Computed nanobody variants against a phage regulatory protein

Phe10 of the target lies on a helix that also presents Phe13, Ile14 and His17, and together these residues form the mostly greasy, aromatic center of the site studied here. Around that center the surface turns polar and charged: Glu2 and Arg7 lie on one side, and Asp66, Lys74, Glu77 and Arg81 on the other. The target was a phage regulatory protein, possibly a single domain of it, and the binder was a nanobody. Both chains are numbered sequentially from their first residue.

Target sequence: MEYTNTRKQFNKFISNHLMASALQALRNKTQSVVAKTLGVHDSTILRRTEKYPEICETLVASGIVDFVMEGERKISEEEYRFLWKQIGELSQMRTKENAPIVGATEAH

Starting binder sequence: DVQLVESGGGSVQAGGSLRLSCAASGRTLSNGYVAWFRQAPGKEREFVVAIHGSSGFTSYADSVKGRFTISVDNAKDTVYLQMNSLKPEDTAVYYCAALASRSGTGRYQDYWGLGTQVTVSS

Here is the predicted structure of the unmutated complex.
């Protein structure tokens, strides 16, 4: 099996996901707020995002596979499945809506 | 350990549809990465599609865009591949792969299924 070739393709997908996540975080905060926080011009933030593709490739190659965003926390797979099951049970009882409790994407 | 089980393969005529399933034994795939690869006889295994379970971020190989759709059913802890408008060149063994964390460790590891045969006759 061509483990290294298929893992490279998997890693490319993961890297693109990390880049999309990082860009979305900037959109959520806005470039202006981030620039003010860092004491730089907005154009500096834009220029730094142009480096994201190669930075994310390096992060994935070094073992980073996902980000934990502000307002999220890392939970185990067992905790995530438990909370999701509780949301399903509560939604059936209310019959109005179904929503996840947490946004965390990684187990311990 | 995570065990991946593919199902839904079979034989169809060109233009037909199949739905493949990938389920993890004792684990959920909804908070990890899941990908489908395929390998035709005499060819290297190639990427088909991947999804990040919790965000829904996806990427498809150009050869299947518009015809294949990946999805996650969180209630069943299962990832699906809907394959429409099948062509003879889609004939291959389809493998599910995941990068998911084991409970209690926090580290992500690779998992592979044994594959399911899809045969598309002209």
């Amino acid at each position: 099996m061509e483990y290294t070739n298929t893992r490279k393709q998997f890693n490319k997908f993961i890297s693109n996901h990390l880049m999309a996540s990082a860009l979305q975080a900037l959109r959520n905060k806005t470039q202006s707020v981030v620039a003010k926080t860092l004491g730089v011009h907005d154009s500096t933030i834009l220029r730094r995002t142009e480096k994201y593709p190669e930075i994310c490739e390096t992060l994935v190659a070094s073992g980073i596979v996902d980000f934990v965003m502000e307002g999220e926390r890392k939970i185990s797979e067992e905790e995530y499945r438990f909370l999701w099951k509780q949301i399903g049970e509560l939604s059936q009882m209310r019959t109005k809506e179904n929503a996840p409790i947490v946004g965390a994407t990684e187990a311990h | 350990d995570v065990q991946l089980v593919e199902s839904g393969g079979g034989s169809v005529q060109a233009g037909g549809s199949l739905r493949l399933s990938c389920a993890a034994s004792g684990r959920t795939l909804s908070n990890g990465y899941v990908a489908w690869f395929r390998q035709a006889p005499g060819k290297e295994r190639e990427f088909v599609v991947a999804i990040h379970g919790s965000s829904g971020f996806t990427s498809y190989a150009d050869s299947v865009k518009g015809r294949f759709t990946i999805s996650v059913d969180n209630a069943k802890d299962t990832v699906y591949l809907q394959m429409n408008s099948l062509k003879p060149e889609d004939t291959a063994v389809y493998y599910c792969a995941a990068l998911a964390s084991r409970s209690g460790t926090g580290r992500y590891q690779d998992y592979w299924g044994l594959g399911t045969q899809v045969t598309v006759s002209s």

All structures and rankings were computed; nothing here was measured, and no binding has been shown by experiment.

In the starting model, binder Tyr33 in CDR1 covered target Phe10, Phe13, Ile14, His17 and Val65, and also hydrogen-bonded to His17 and to the backbone of Val65. Binder Phe57 in CDR2 lay against Phe13, Asn16, His17 and Ala20. In CDR3, binder Leu99 met Phe10 and Val65, while Asp110 formed a salt bridge with Arg7. Each mutant below was compared with the parent sequence, meaning the best design up to that point.

The first mutant carried R27M+T28E+A50V. In the parent sequence, binder Arg27 lay against target Glu77, Thr28 contacted Glu77 and hydrogen-bonded to it through its backbone, and Ala50 in CDR2 touched Phe13. Toward the target, the mutant was predicted to be the weaker binder, and the parent sequence was kept. The pose shifted, Met27 nearly lost Glu77, and the backbone hydrogen bond at position 28 disappeared, although Val50 reached Phe10 as well as Phe13. A likely reason is charge: a positive residue was removed and a negative one added beside the acidic Glu77.

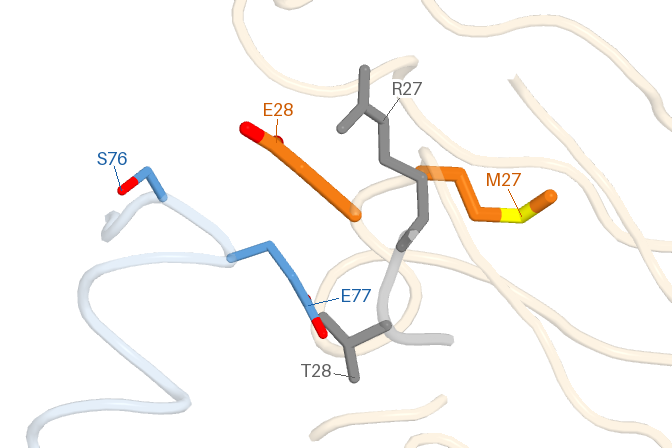
Close-up of T28E and R27M, with the old binder laid onto the new pose, showing the old side chains in gray, the new ones in orange, and target Ser76 and Glu77 in blue. Throughout, dashed lines are the polar contacts of just the one model drawn; the text counts only contacts that most of the models share.

The next mutant combined Y33F+S59L+Y108A. It altered the central Tyr33, Ser59 in CDR2, which touched target Phe13, and Tyr108 in CDR3, which touched Val65. Introducing these mutations was predicted to lower affinity for the target by a large margin, so the parent sequence stood. The model gave no trustworthy placement, so no new contacts can be read. Phenylalanine lacks the hydroxyl with which Tyr33 could hydrogen-bond, which may have contributed, but the three mutations were not separated.

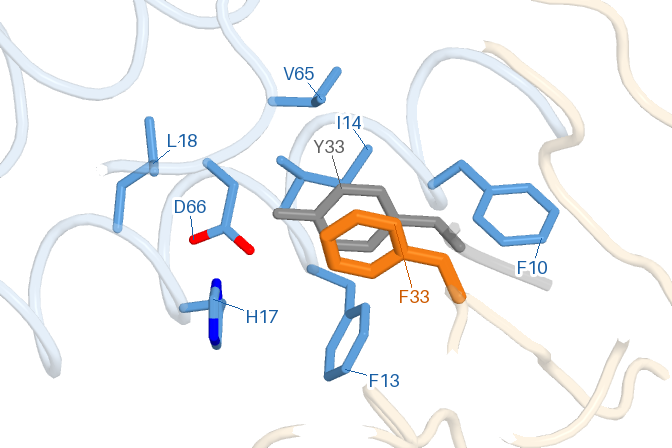
Close-up of Y33F with target Phe10, Phe13, Ile14, His17, Leu18, Val65 and Asp66.

A35N+F57L+T105V+Y108E followed. Binder Ala35 touched target Phe10, Phe57 covered the Phe13 to Ala20 stretch, Tyr108 met Val65, and Thr105 had no steady contact. Binding to the target was predicted to be strongly reduced, and the parent sequence was retained. The binding pose was again too uncertain to interpret. Placing polar asparagine near Phe10 and charged glutamate near Val65 plausibly disfavored a greasy surface, though the share of each mutation is unknown.

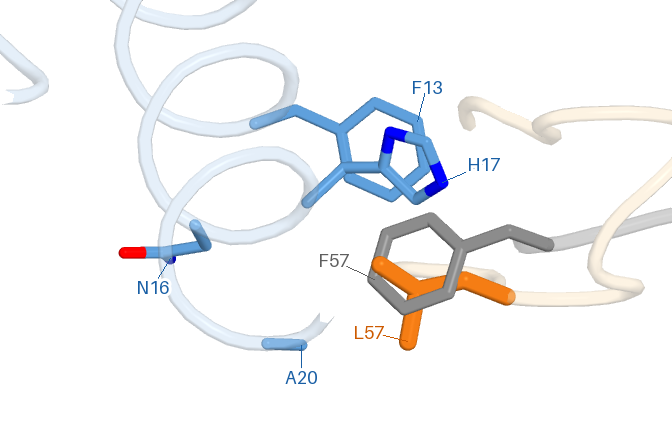
Close-up of F57L with target Phe13, Asn16, His17 and Ala20.

The A98P+G104L+T105I mutant was confined to CDR3. Binder Ala98 only grazed target Phe10, and Gly104 and Thr105 made no steady contact. Toward the target, this was predicted to be a far weaker binder than the parent sequence, which remained in place. No reliable arrangement emerged. The lost contacts were too slight to explain so large a drop; a change in the shape of the loop, perhaps through the rigid proline, is only a possibility.

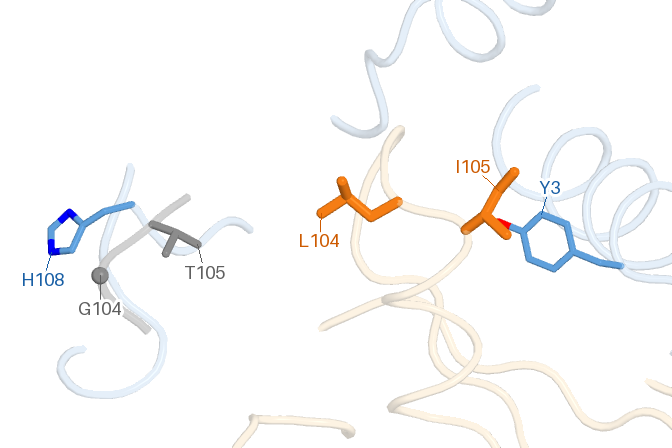
Close-up of G104L and T105I, with the variant laid onto the earlier design's pose, and target Tyr3 and His108.

In T28V+F57D+S59D+G106T, Thr28 had contacted target Glu77, Phe57 and Ser59 had both met Phe13, and Gly106 had come only lightly near Lys74. Introducing the set was predicted to lower affinity greatly, and the parent sequence did not change. The resulting pose could not be trusted. Two aspartates put negative charge where the binder had faced the aromatic Phe13, a probable cost, but T28V and G106T were present too.

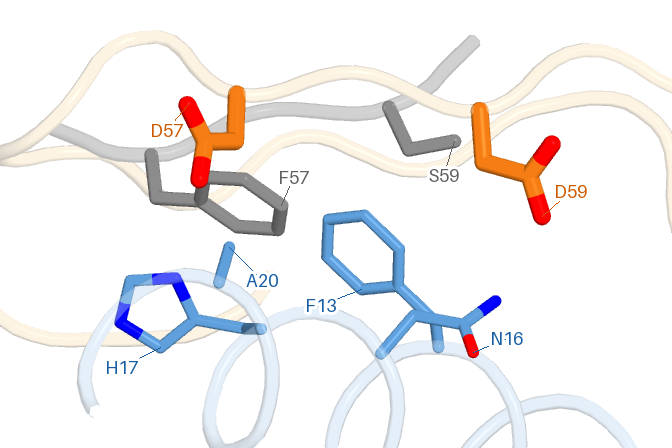
Close-up of F57D and S59D with target Phe13, Asn16, His17 and Ala20.

F57I+R102W+G104R+Y108L returned to the same patch. Binder Phe57 and Tyr108 had covered the helix and Val65 respectively, while Arg102 and Gly104 in CDR3 had no steady partner. Binding after these mutations was predicted to be much reduced, and the parent sequence was kept. The modelled interface was not dependable. Isoleucine and leucine are greasy but not aromatic, so lost ring contacts may have mattered; the two other mutations leave that unsettled.

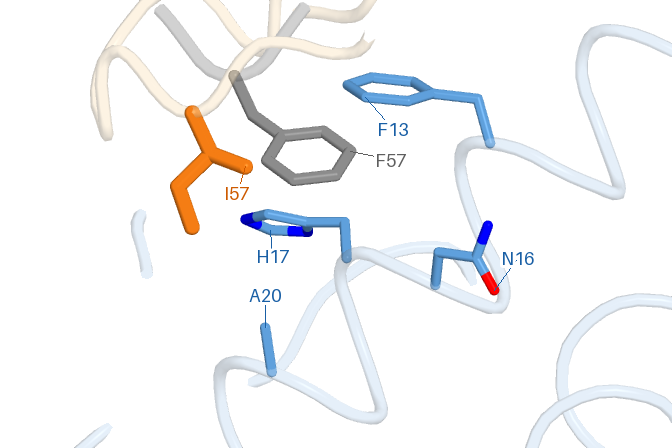
Close-up of F57I with target Phe13, Asn16, His17 and Ala20.

The S30M+A50L mutant paired Ser30 in CDR1, which had no steady contact, with Ala50, which touched target Phe13. Toward the target, it was predicted to be far weaker than the parent sequence, which was retained. Met30 did gain contact with Ile75 and Tyr80, and binder Asn74 gained a hydrogen bond to Tyr80. However, the pose shifted, Leu50 met Phe10 instead of Phe13, Tyr33 lost Phe13, and His52 lost its hydrogen bond to His17. The larger side chain at position 50 may have crowded the center.

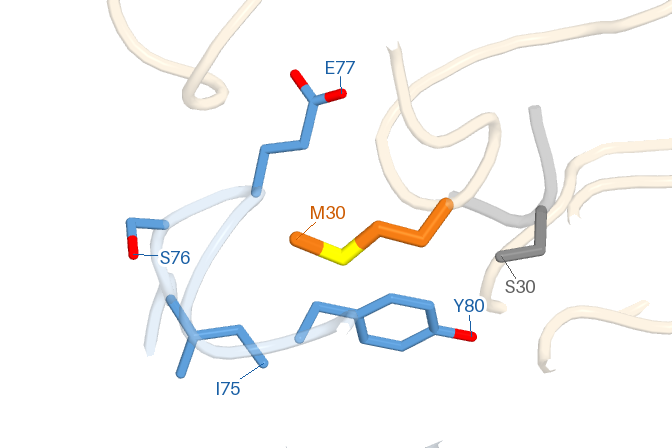
Close-up of S30M with target Ile75, Ser76, Glu77 and Tyr80.

S55L+L99I replaced binder Ser55 in CDR2, which hydrogen-bonded to target His17, and Leu99, which lay on Phe10 and Val65. Introducing both was predicted to lower affinity by a large margin, and the parent sequence stayed as it was. No confident contacts were available for the mutant. Leucine cannot replace the side-chain hydrogen bond of serine, a plausible part of the loss, whereas L99I was a modest change in shape whose effect was not isolated.

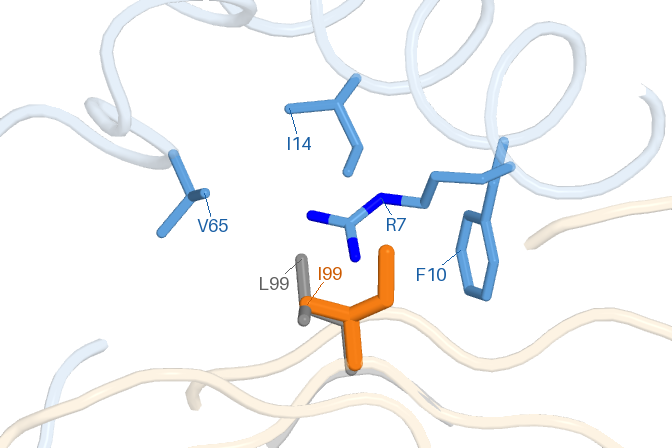
Close-up of L99I, with the variant laid onto the earlier design's pose, and target Arg7, Phe10, Ile14 and Val65.

S55N+L99R+R102Q began from the same contacts at positions 55 and 99, with Arg102 still lacking a steady partner. Binding to the target was predicted, tentatively, to be improved, and this mutant became the parent sequence. Asn55 kept the hydrogen bond to His17. Arg99 contacted Phe10 and Ile14 and hydrogen-bonded to Asn11, despite lying near the like-charged Arg7. Gln102 made no steady contact. The new bond to Asn11 may have outweighed the charge clash, though His52 lost its bond to His17 and the three mutations came together.

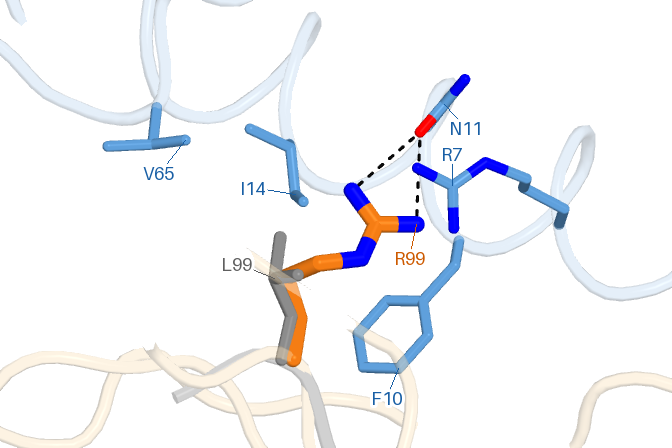
Close-up of L99R with target Arg7, Phe10, Asn11, Ile14 and Val65.

Y33H+S54T+R99K+D110S was built on that new parent. Tyr33 still held the center, Ser54 in CDR2 came only marginally near target Thr105, Arg99 held Phe10, Ile14 and Asn11, and Asp110 paired with Arg7 while also touching Phe10. Toward the target, the mutant was predicted to be much the weaker binder, so the parent sequence was kept. His33 lost the bond to His17, Lys99 retained only Phe10, Ser110 had no steady contact, and the pose shifted. Losing the negative charge opposite Arg7 is a likely contributor among several.

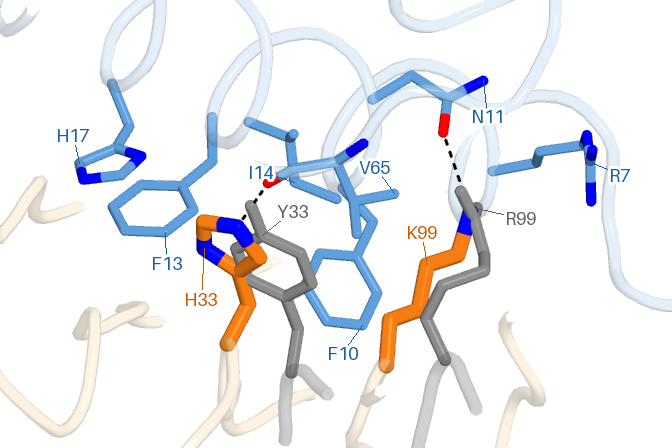
Close-up of Y33H and R99K with target Arg7, Phe10, Asn11, Phe13, Ile14, His17 and Val65.

The S30I+F57Y+T58S+A100V mutant altered Ser30, by then in contact with target Tyr80, and Phe57 on its helix patch. Thr58 only skimmed Phe13, and Ala100 in CDR3 had no steady contact. Introducing these mutations was predicted to raise affinity for the target, and the mutant was carried forward as the parent sequence. Ile30 and Tyr57 kept the contacts of the residues they replaced, Ser58 and Val100 changed little, and binder Asn31 gained a hydrogen bond to the backbone of Ile75. That bond may have helped, but the contacts do not show which mutation mattered.

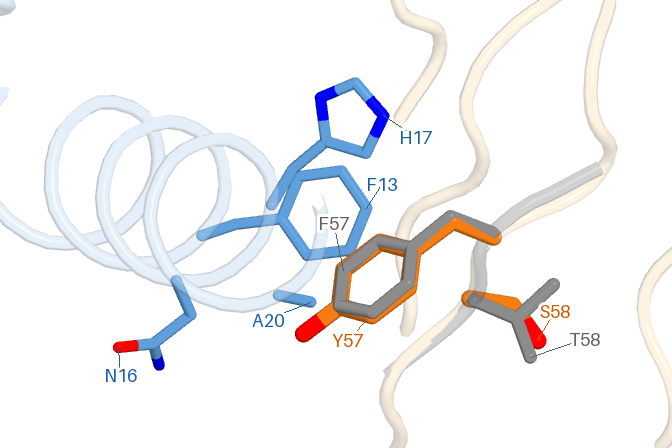
Close-up of F57Y and T58S with target Phe13, Asn16, His17 and Ala20.

T28V+Y33G came next. Thr28 contacted target Glu77 and Tyr80 and hydrogen-bonded to Glu77 through its backbone, and Tyr33 still spanned Phe10 to His17 with its two hydrogen bonds. Binding was predicted to be greatly reduced, and the parent sequence was unchanged. The model offered no firm pose. Glycine has no side chain to fill the place of the tyrosine ring, probably a serious loss, although T28V was not tested apart from it here.

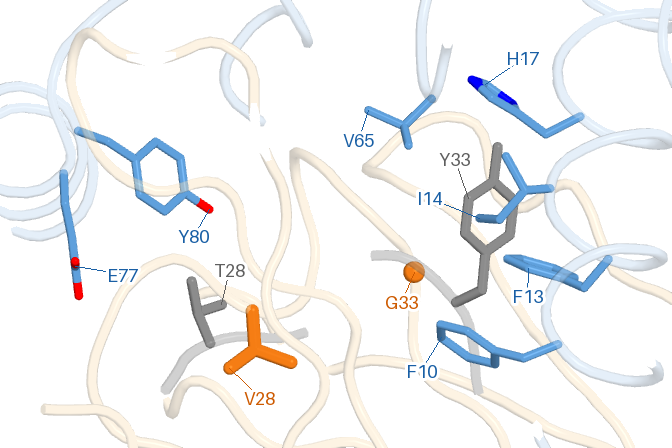
Close-up of Y33G and T28V with target Phe10, Phe13, Ile14, His17, Val65, Glu77 and Tyr80.

Y57F+R99D reverted Tyr57 to phenylalanine and reversed the charge at position 99, where arginine had met target Phe10, Ile14 and Asn11 close to Arg7. Toward the target, the mutant was predicted to be far weaker, and the parent sequence was retained. Phe57 kept its partners, and Asp99 even formed a salt bridge with Arg7, but contact with Ile14 and the bond to Asn11 were gone. Binder Asn31 and Phe47 also lost hydrogen bonds. These losses may have counted, yet the contacts alone do not fully explain the size of the drop.

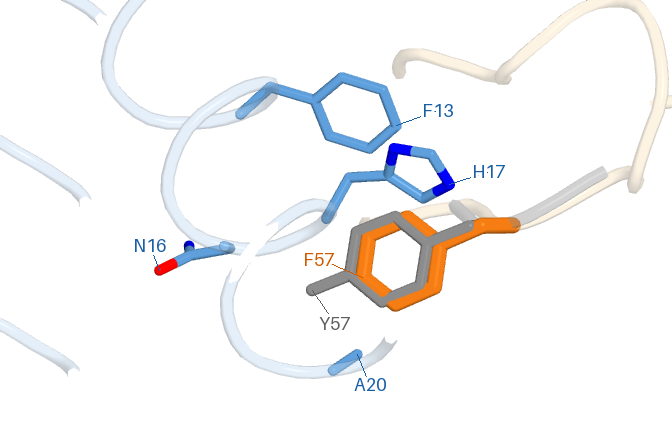
Close-up of Y57F with target Phe13, Asn16, His17 and Ala20.

G53L+S59G affected two CDR2 positions: Gly53 had no steady contact, and Ser59 touched target Phe13. Introducing the pair was predicted to raise affinity, and the mutant became the parent sequence. Leu53 still had no steady partner, and Gly59 only brushed Phe13. Elsewhere, binder Gly26, through its backbone, and Thr28 gained hydrogen bonds to Arg81, and Ile30 reached Ile75, while binder Asp77 lost its salt bridge with Arg81. The gains lay away from the mutated residues, so the contacts give no direct reason for the improvement.

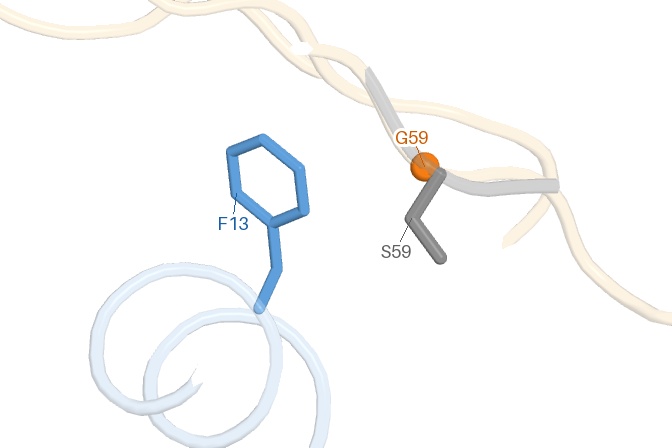
Close-up of S59G with target Phe13.

R27P+I30N+Y57T+S58N was made on this parent. Arg27 now paired with target Glu77, Ile30 met Ile75, Glu77 and Tyr80, and Tyr57 covered its helix patch and hydrogen-bonded to the backbone of Asn16; Ser58 made only slight contact with Phe13. Binding was predicted to fall sharply, and the parent sequence was kept. Pro27 had no steady contact, Asn30 kept only a hydrogen bond to Glu77, Thr57 retained traces of Phe13 and His17, and the pose shifted. Loss of the charge pair and of the aromatic ring probably both contributed.

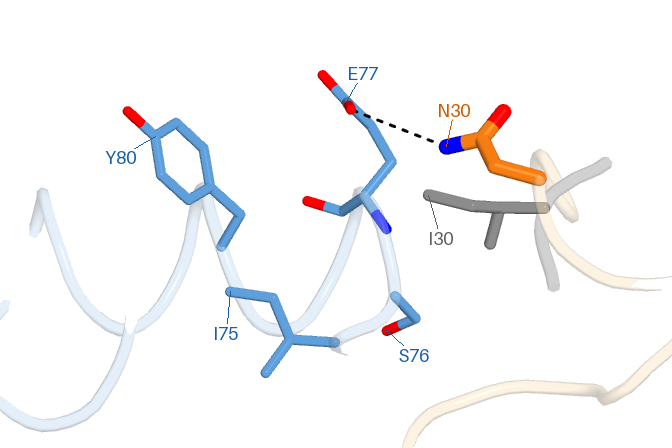
Close-up of I30N with target Ile75, Ser76, Glu77 and Tyr80.

Y33W+Y57F exchanged one aromatic residue for another at both positions. Tyr33 had bonded to target His17 and the backbone of Val65, and Tyr57 to the backbone of Asn16. Toward the target, the mutant was predicted to be much weaker than the parent sequence, which was retained. Trp33 kept most of its greasy contacts and the bond to the Val65 backbone but lost the one to His17. Phe57 lost its hydrogen bond and its contacts with Asn16 and Ala20. The missing hydroxyl groups offer a likely, shared explanation.

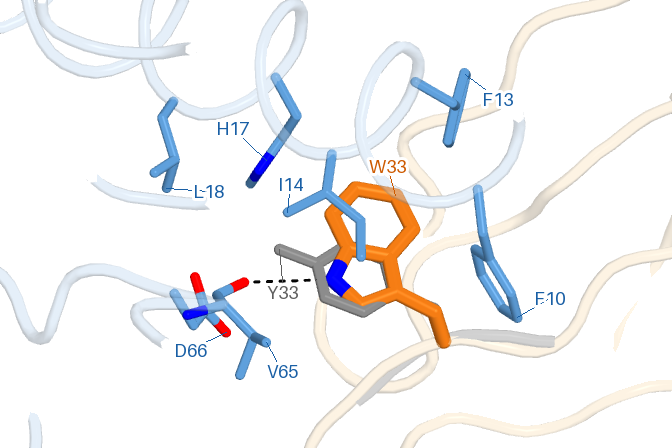
Close-up of Y33W with target Phe10, Phe13, Ile14, His17, Leu18, Val65 and Asp66.

R27Y+G59R changed Arg27, which paired with target Glu77, and Gly59, which lay only lightly near Phe13. Introducing both was predicted to lower affinity by a large margin, leaving the parent sequence in place. Tyr27 still touched Glu77 but without a salt bridge, and Arg59 did gain contact with Phe13. Hydrogen bonds from Gly26 to Arg81 and between the backbones of Gln102 and Glu77 disappeared. Losing the positive charge beside Glu77 is one likely cause; the part played by Arg59 is unresolved.

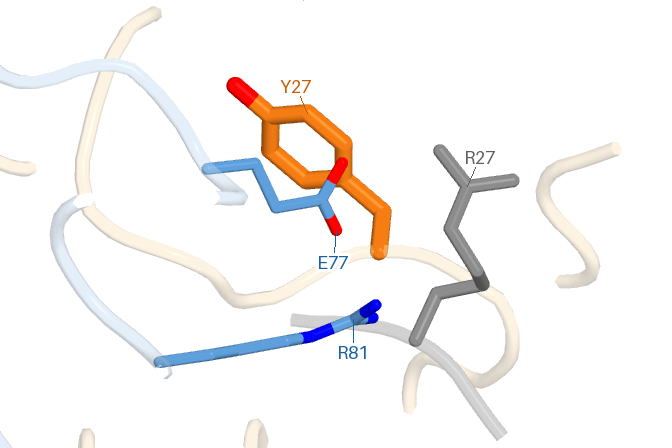
Close-up of R27Y with target Glu77 and Arg81.

The best design overall was therefore the G53L+S59G mutant, which also carried S30I, S55N, F57Y, T58S, L99R, A100V and R102Q. It was predicted to bind far better than the starting design, with a confidently modelled interface.

Final binder sequence: DVQLVESGGGSVQAGGSLRLSCAASGRTLINGYVAWFRQAPGKEREFVVAIHLSNGYSGYADSVKGRFTISVDNAKDTVYLQMNSLKPEDTAVYYCAARVSQSGTGRYQDYWGLGTQVTVSS

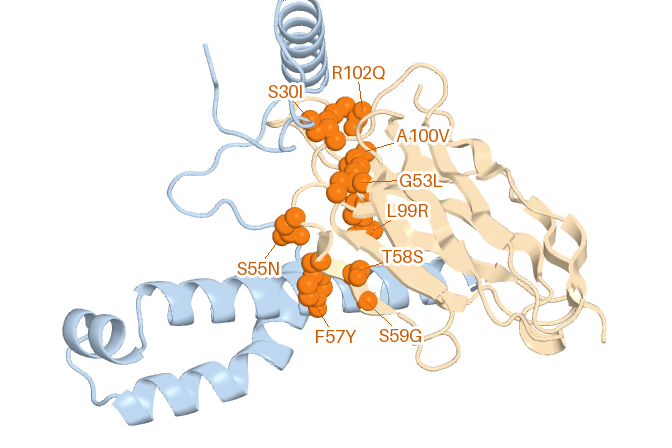
The whole final complex, with the target in pale blue, the binder in pale orange, and the side chains that differ from the start as orange spheres.

Taken together, the predictions favor a binder that sets aromatic side chains bearing a hydroxyl on the helix around Phe10, Phe13 and His17. Tyrosine at binder position 33 was never bettered: phenylalanine, histidine, glycine and tryptophan all appeared in much weaker mutants, though always with other mutations. At position 57 an aromatic ring was likewise favored, with tyrosine in the best design; leucine, isoleucine, aspartate and threonine all accompanied large losses, as did the return to phenylalanine. Small residues appear to suit positions 35 and 50, close to the target's phenylalanines, since asparagine at 35 and valine or leucine at 50 came with losses.

At the charged edges, the predictions favor arginine at position 27 facing Glu77, and aspartate at position 110 facing Arg7. Threonine at 28 was also best left alone. Position 99 warns against judging by charge alone: arginine was favored there beside Arg7, while isoleucine, lysine and aspartate came with losses. Asparagine at 55 preserved the hydrogen bond to His17, and isoleucine at 30 fitted the surface near Ile75 and Tyr80.

What to avoid is acidic residues against Phe13 or beside Glu77, loss of the tyrosine at position 108 near Val65, and casual changes to the CDR3 stretch from 104 to 106, where mutants fared badly even though the original residues made little contact. Because nearly every mutant combined several mutations, these preferences are best treated as hypotheses for single-mutation tests.